The target is the terminase small subunit from Peptoniphilus, or possibly one domain of it. The binding site is mostly helical, mixing hydrophobic and charged side chains, and extends into loops. An 88-residue minibinder lays two helices across it.

Target sequence: MKLNARDKKFADEYIRTGKIIESAIKAGFAESTARDRAAEWLNPNSKSAKLSVLEYINEINKKIEKEKIADAKEIQEFWTKTFRDEKVEIKDRIKTSELLARVQGMFIENINLTGNIKTNNPFDGLSVEELRKLIKSD

Starting binder: SLKEEEARLKRQLNRILRQIADHAMRIQDLQDQILAAIGSGDIARARALKEEARRVNRARFAKVDEVLRVYVIYEDVKRRREAEDAAQ

Modelled complex:
């Protein structure tokens, strides 16, 4: 997918910040254009939608979501394997099982059922560093 | 004896941990099903699966509470058994 440089910069800033108007200004659009039109660029039902920007954002969000889900699943599988292992000290197995219970509880409560795929990652509120801290708190 | 009581408690802890692992595996399976239902647009199914996951997780936390209580008892018995062994 090819984007012009200004549209790509707009998309990249929007992915990073979630702020439509500020991202358009930072990308080099006039302030009046950003204020008056930028939201329509991201509305897939708008006649003014920037389709190449929407496709790019969707592809990046899918990649990020897949990486976050894969990281989270790998962590859950590791914790489950650890506390099932009778060679691991019982104290550590109990600690691991409690930690996994909390992480999976966060998944359940963070699920967004409104159909917004970007918000349905149960670990979306946790960075990779935060997830690693949960693993290393043994 | 303290040795037999320690062994019994260890078997009990292992049994509870296996039950917790079964719940953890069930929730991992439910996570996959919820994501699939959302991806296919079946929001009613996703909602029902989320409620099931909440139910399973509540049962799992009850088992986590149980294993923590048994562990306190096990640790006390183990400590007393170790002191008895050191005195011999």
């Amino acid at each position: 997918m090819k984007l012009n440089a200004r549209d790509k910069k707009f998309a990249d800033e929007y992915i990073r910040t979630g702020k439509i108007i500020e991202s358009a200004i930072k990308a080099g659009f006039a302030e009046s254009t950003a204020r008056d039109r930028a939201a329509e660029w991201l509305n897939p039902n708008s006649k003014s939608a920037k389709l190449s920007v929407l496709e790019y954002i969707n592809e990046i969000n899918k990649k990020i979501e897949k990486e976050k889900i894969a990281d989270a699943k790998e962590i859950q599988e590791f914790w489950t394997k650890t506390f099932r292992d009778e060679k691991v000290e019982i104290k550590d197995r109990i600690k691991t099982s409690e930690l996994l219970a909390r992480v999976q509880g966060m998944f359940i409560e963070n699920i967004n059922l409104t159909g917004n795929i970007k918000t349905n990652n149960p670990f979306d509120g946790l960075s990779v560093e935060e997830l690693r801290k949960l693993i290393k708190s043994d | 004896s303290l040795k037999e009581e320690e062994a019994r408690l260890k078997r009990q802890l292992n049994r509870i941990l296996r039950q917790i692992a079964d719940h953890a595996m069930r929730i991992q399976d439910l996570q996959d099903q919820i994501l699939a239902a959302i991806g296919s647009g079946d929001i009613a199914r996703a909602r029902a699966l989320k409620e099931e996951a909440r139910r399973v997780n509540r049962a799992r936390f009850a088992k986590v509470d149980e294993v923590l209580r048994v562990y306190v008892i096990y640790e006390d018995v183990k400590r007393r058994r170790e002191a008895e062994d050191a005195a011999q």

All structures and outcomes here come from computational prediction, and none from an assay.

## Step 1: Asn14→Asp

Asn14, in the binder's first helix, hydrogen-bonds to target Arg93. Relative to the running best, here the starting design, Asn14→Asp gives a predicted equivalent binder and is not kept. The aspartate forms a salt bridge with Arg93 but also sits near the negative charge of target Glu86, so attraction and repulsion may cancel.

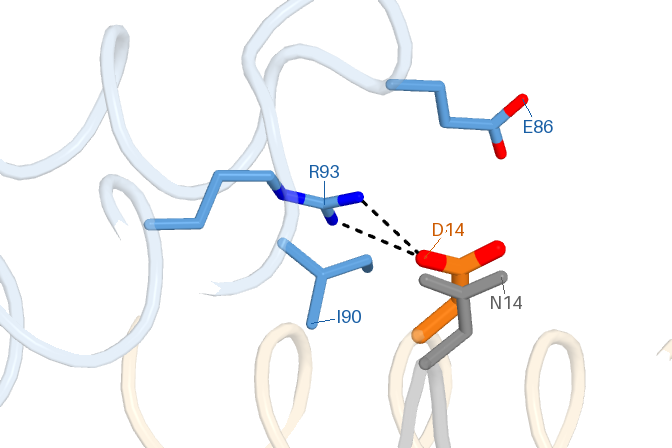
Asn14→Asp beside target Glu86, Ile90 and Arg93, with the old side chain gray, the new one orange and target residues blue. Each close-up shows one of several predicted models, with close polar atoms joined by dashes; only those that persist from model to model count as bonds in the text.

## Step 2: Lys50→Tyr

Binder Lys50, in the second helix, lies against target Ile108 and Leu113 and hydrogen-bonds to the backbone of Ile111. Following Lys50→Tyr, predicted binding is reduced, so lysine stays. The tyrosine touches all three residues but makes no backbone hydrogen bond, while binder Arg60 gains contact with target Gln104. Added packing apparently cannot replace that polar anchor on the target's loop.

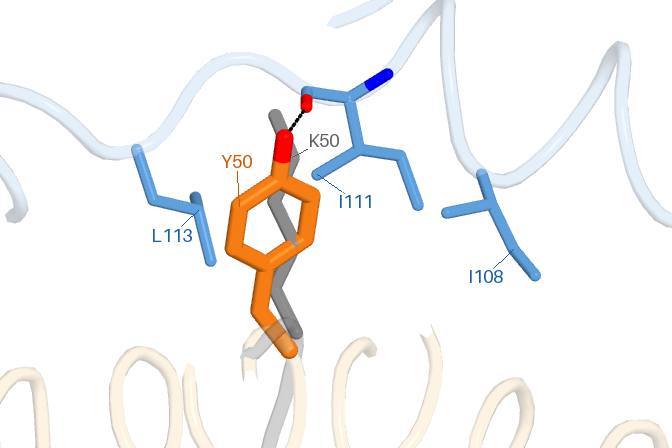
Lys50→Tyr with target Ile108, Ile111 and Leu113, the old binder laid onto the new pose.

## Step 3: Gln31→Leu

In the first helix, binder Gln31 hydrogen-bonds to target Gln76 and touches Phe107. Gln31→Leu is predicted to make the binder neither tighter nor looser, and is set aside. Leucine only grazes target Ile69, Ile108 and Ile111, and binder Ala24 loses its backbone hydrogen bond to target Gln104. Gains elsewhere may compensate, including a hydrogen bond from binder Lys50 to the backbone of target Glu109.

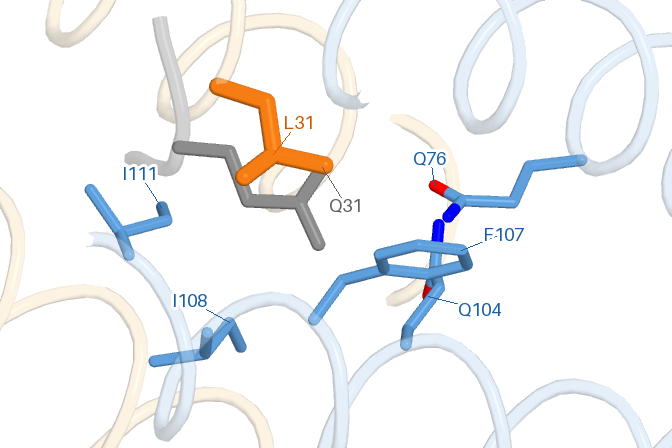
Gln31→Leu with target Gln76, Gln104, Phe107, Ile108 and Ile111.

## Step 4: Leu17→Trp

Binder Leu17, in the first helix, rests against target Arg93 and Ile94. Leu17→Trp is computed to be unfavorable for binding, and leucine stays. The prediction does not settle on a reliable pose, so there are no new contacts to interpret. The indole may simply be too large for the space leucine fills.

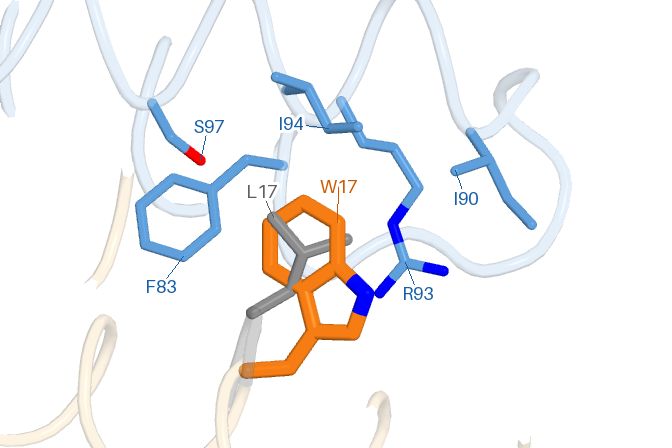
Leu17→Trp with target Phe83, Ile90, Arg93, Ile94 and Ser97.

## Step 5: Arg60→Gln

Binder Arg60, in the second helix, touches target Ala101 and hydrogen-bonds to Gln104. What Arg60→Gln does to predicted binding is strengthen it, and this variant becomes the running best. Glutamine keeps both interactions. In addition, binder Ile20 meets target Ser97, and binder Asn57 hydrogen-bonds to the backbone of target Ala101. A shorter side chain without the positive charge may let the neighboring helices seat more snugly.

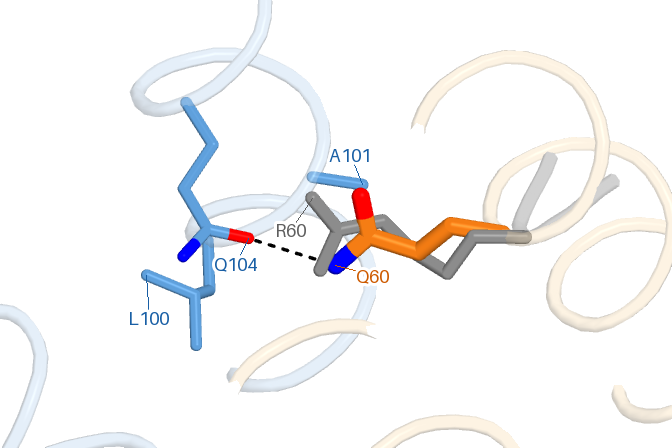
Arg60→Gln with target Leu100, Ala101 and Gln104.

## Step 6: Lys10→Ala

Binder Lys10, early in the first helix, leans on target Ile90. Relative to the running best, Lys10→Ala yields an equivalent binder in the prediction and is not carried forward. Alanine hardly reaches Ile90, and binder Asn14 loses contact with target Glu86. Both contacts seem to contribute little.

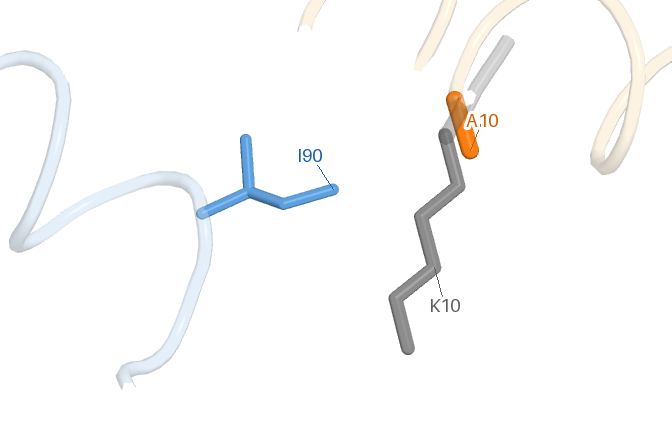
Lys10→Ala beside target Ile90.

## Step 7: Arg18→Lys

Binder Arg18, in the first helix, forms a salt bridge with Glu86 in a target loop. Following Arg18→Lys, modelled binding is unaltered, and arginine stays. Lysine keeps the charge but finds no lasting partner on the target. The bridge is probably worth little, as is common for ion pairs that compete with water.

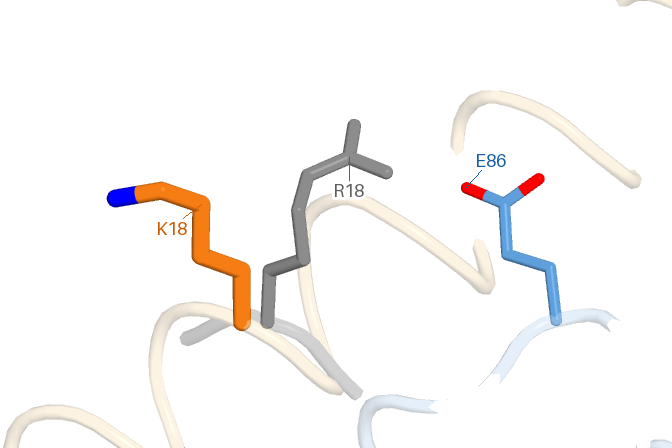
Arg18→Lys beside target Glu86.

## Step 8: Gln60→Glu

Binder Gln60, carried from step 5, touches target Ala101 and hydrogen-bonds to Gln104. Gln60→Glu is expected to leave the binder neither tighter nor looser than the running best, which keeps glutamine. Glutamate holds the Ala101 contact but drops the hydrogen bond. This suggests that the earlier gain owes more to removing arginine's length or positive charge than to any bond glutamine makes.

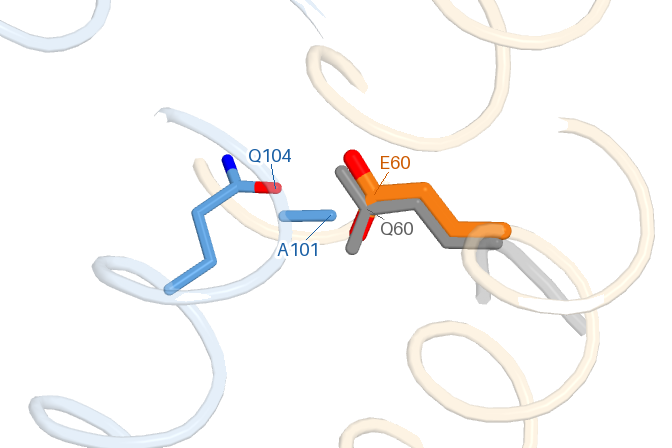
Gln60→Glu with target Ala101 and Gln104.

## Step 9: Gln28→Ile

Binder Gln28, in the first helix, lies against target Gln76 and hydrogen-bonds to Thr80. Gln28→Ile is predicted to be favorable for binding, and joins Gln60 in the running best. Isoleucine gives up the hydrogen bond and nestles against target Lys73, Gln76 and Glu77. These residues have polar tips but hydrocarbon stems, which plausibly form a good bed for a compact, branched hydrophobic side chain.

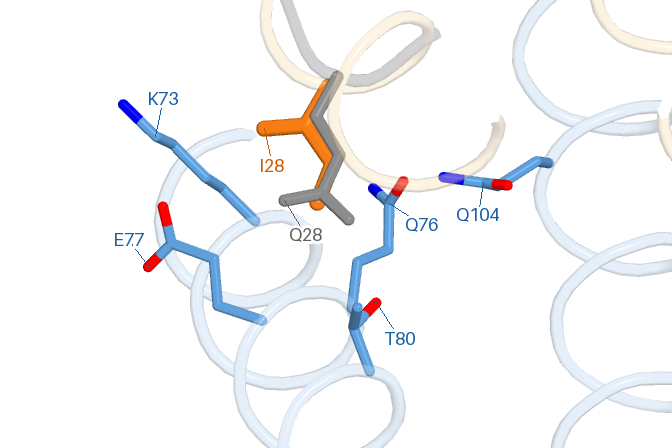
Gln28→Ile with target Lys73, Gln76, Glu77, Thr80 and Gln104.

## Step 10: Lys10→Val

Binder Lys10 still contacts target Ile90 from the first helix. Lys10→Val leaves computed binding as it is, and lysine stays. Valine maintains the Ile90 contact. With lysine, alanine and valine faring alike, this position appears tolerant of changes in size and charge.

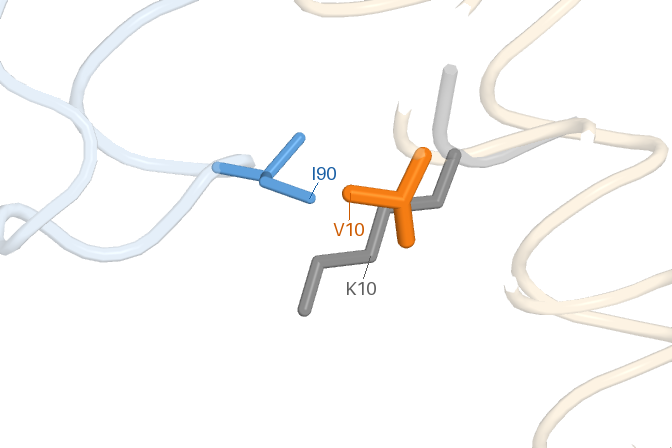
Lys10→Val beside target Ile90.

## Step 11: Leu68→Lys

Binder Leu68, in the second helix, touches target Ile94. Relative to the running best, Leu68→Lys makes a predicted equivalent binder and is not adopted. Lysine lies along target Glu98 instead and forms a salt bridge with it. The exchange of a hydrophobic contact for an ion pair seems roughly even.

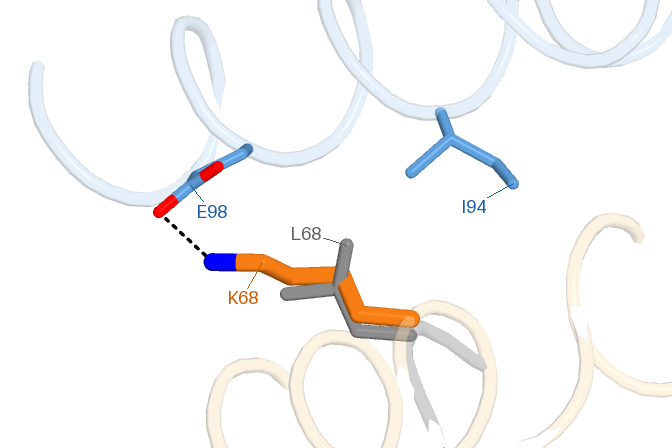
Leu68→Lys with target Ile94 and Glu98.

## Step 12: Ile28→Phe

Binder Ile28, carried from step 9, sits against target Lys73, Gln76 and Glu77. Following Ile28→Phe, predicted binding is reduced, so isoleucine stays. The ring touches Gln76 and Glu77 but misses Lys73, and binder Met25 loses contact with target Thr80. Hydrophobicity alone looks insufficient here: a large, flat ring probably fits less well and disturbs the neighboring turn's packing.

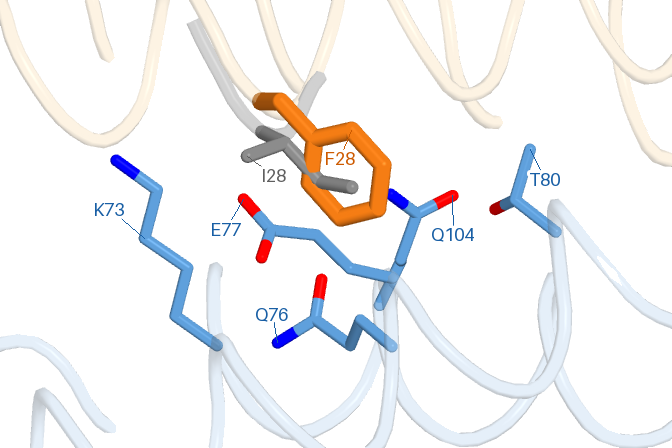
Ile28→Phe with target Lys73, Gln76, Glu77, Thr80 and Gln104.

## Step 13: Phe61→Ala

Binder Phe61, in the second helix, lies over target Ala101 and Arg102. Phe61→Ala is modelled as making the binder neither tighter nor looser, and is not kept. Alanine has no persistent contact with the target. The contacts do not explain why losing so large a side chain carries no apparent cost.

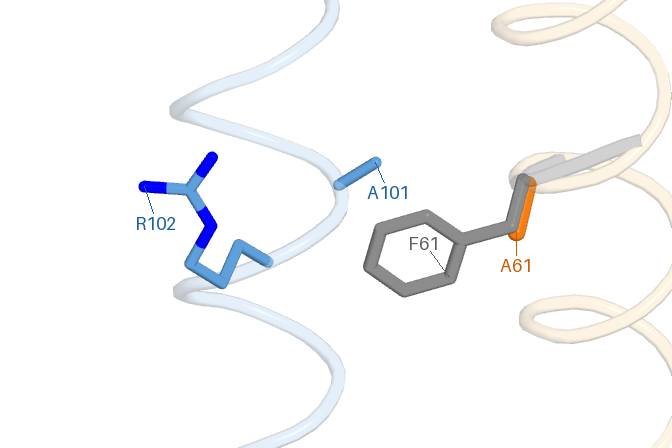
Phe61→Ala with target Ala101 and Arg102.

## Step 14: Tyr74→Phe

Binder Tyr74, farther along the second helix, touches target Ile90. Tyr74→Phe is neutral for predicted binding, and tyrosine stays. Phenylalanine preserves that contact, although binder Ala21 loses touch with target Arg84. The hydroxyl appears dispensable against this hydrophobic partner.

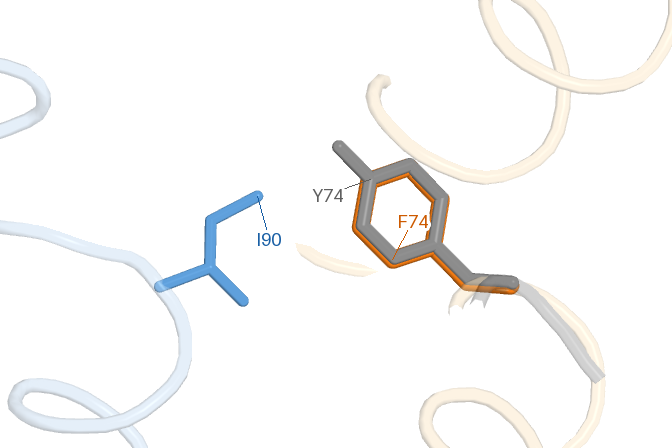
Tyr74→Phe beside target Ile90.

## Step 15: Leu35→Phe

Binder Leu35, in the first helix, meets target Ile69. Leu35→Phe leaves modelled binding where it is, so the running best keeps leucine. The ring retains Ile69 and also reaches target Phe107 and Ile111. Why this broader hydrophobic contact brings no gain is not evident from the structure.

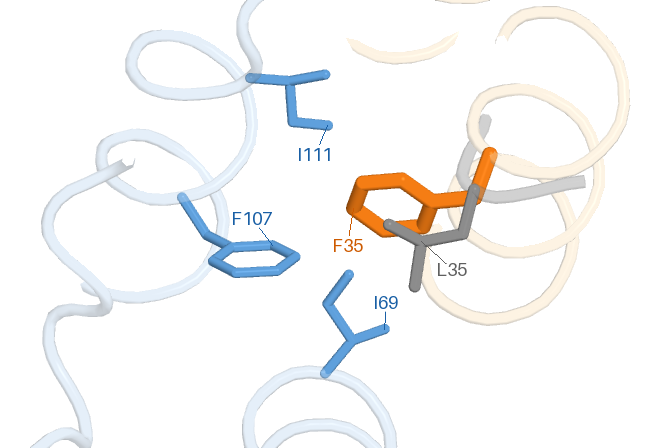
Leu35→Phe with target Ile69, Phe107 and Ile111.

## Step 16: Leu17→Arg

Binder Leu17 sits against target Arg93 and Ile94 from the first helix. Relative to the running best, Leu17→Arg is predicted to make a far poorer binder, and is discarded. Arginine touches target Phe83 and Arg93 but leaves Ile94, and its positive charge lands close to that of Arg93. Binder Ala24 gains contact with target Leu100, while target Glu86 loses both its contact with binder Asn14 and its salt bridge with binder Arg18. Those Glu86 interactions are lost separately without cost in steps 6 and 7, so repulsion and poor fit are the likelier causes. Together with the tryptophan result, this points to a spot suited to a medium-sized nonpolar side chain.

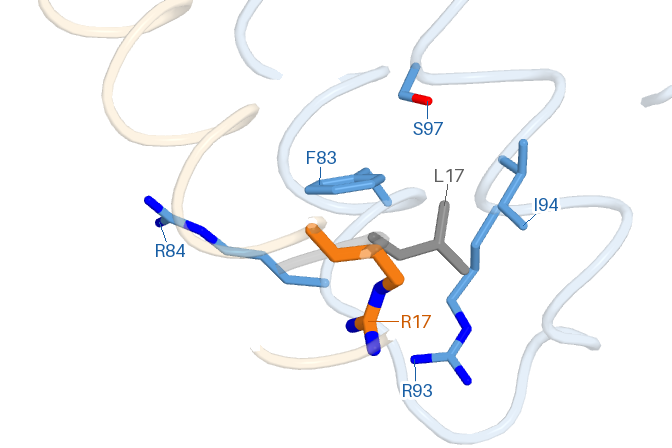
Leu17→Arg with target Phe83, Arg84, Arg93, Ile94 and Ser97.

## Step 17: Asn14→Asp

The edit from step 1 recurs, now alongside Ile28 and Gln60, where binder Asn14 touches target Glu86 and hydrogen-bonds to Arg93. Following Asn14→Asp, predicted binding is again unaltered, and asparagine stays. Aspartate forms a salt bridge with Arg93 while lying against the like-charged Glu86, and binder Lys10 and Tyr74 lose contact with target Ile90. The opposing charge effects may once more offset each other.

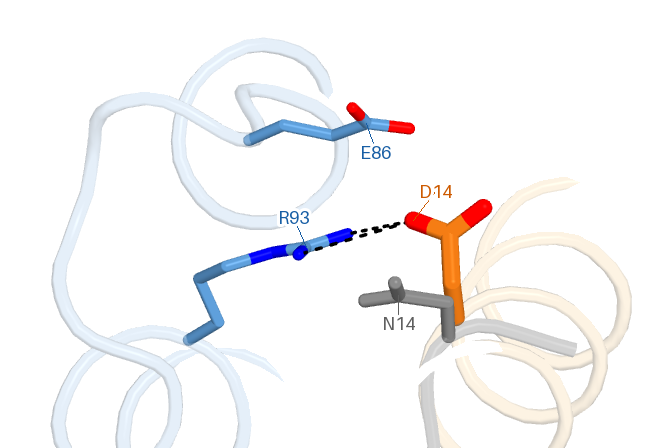
Asn14→Asp with target Glu86 and Arg93.

## The overall best

The best design carries Gln28→Ile/Arg60→Gln. It is predicted to bind far better than the start, and its interface is modelled with confidence.

Final binder: SLKEEEARLKRQLNRILRQIADHAMRIIDLQDQILAAIGSGDIARARALKEEARRVNRAQFAKVDEVLRVYVIYEDVKRRREAEDAAQ

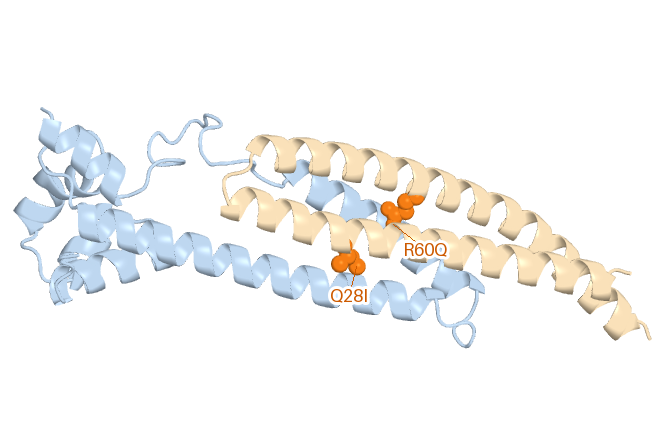
The final complex, with the target pale blue, the binder pale orange and the side chains from Gln28→Ile/Arg60→Gln as orange spheres.

## What this target wants

Among the binder positions tried, 17, 28, 50 and 60 matter most to the predicted interface. At 17, the predictions favor a medium aliphatic side chain, leucine, against target Arg93 and Ile94. At 28, they favor compact, branched isoleucine against target Lys73, Gln76 and Glu77. At 50, they prefer lysine, which combines contact with target Ile108 and Leu113 with a hydrogen bond to the Ile111 backbone. At 60, beside target Ala101, glutamine is preferred to arginine, and glutamate does about as well as glutamine.

Binder positions 10, 14, 18, 31, 35, 61, 68 and 74 tolerate the substitutions tried, and a new salt bridge or wider packing there brings no predicted gain. Other contacts, such as binder Ile20 with target Phe83 and binder Tyr71 with target Ile90, Lys91 and Ile94, remain untested. The predictions favor avoiding the bulky aromatics tried at 17, 28 and 50, arginine at 60 and, above all, a positive charge at 17 next to target Arg93.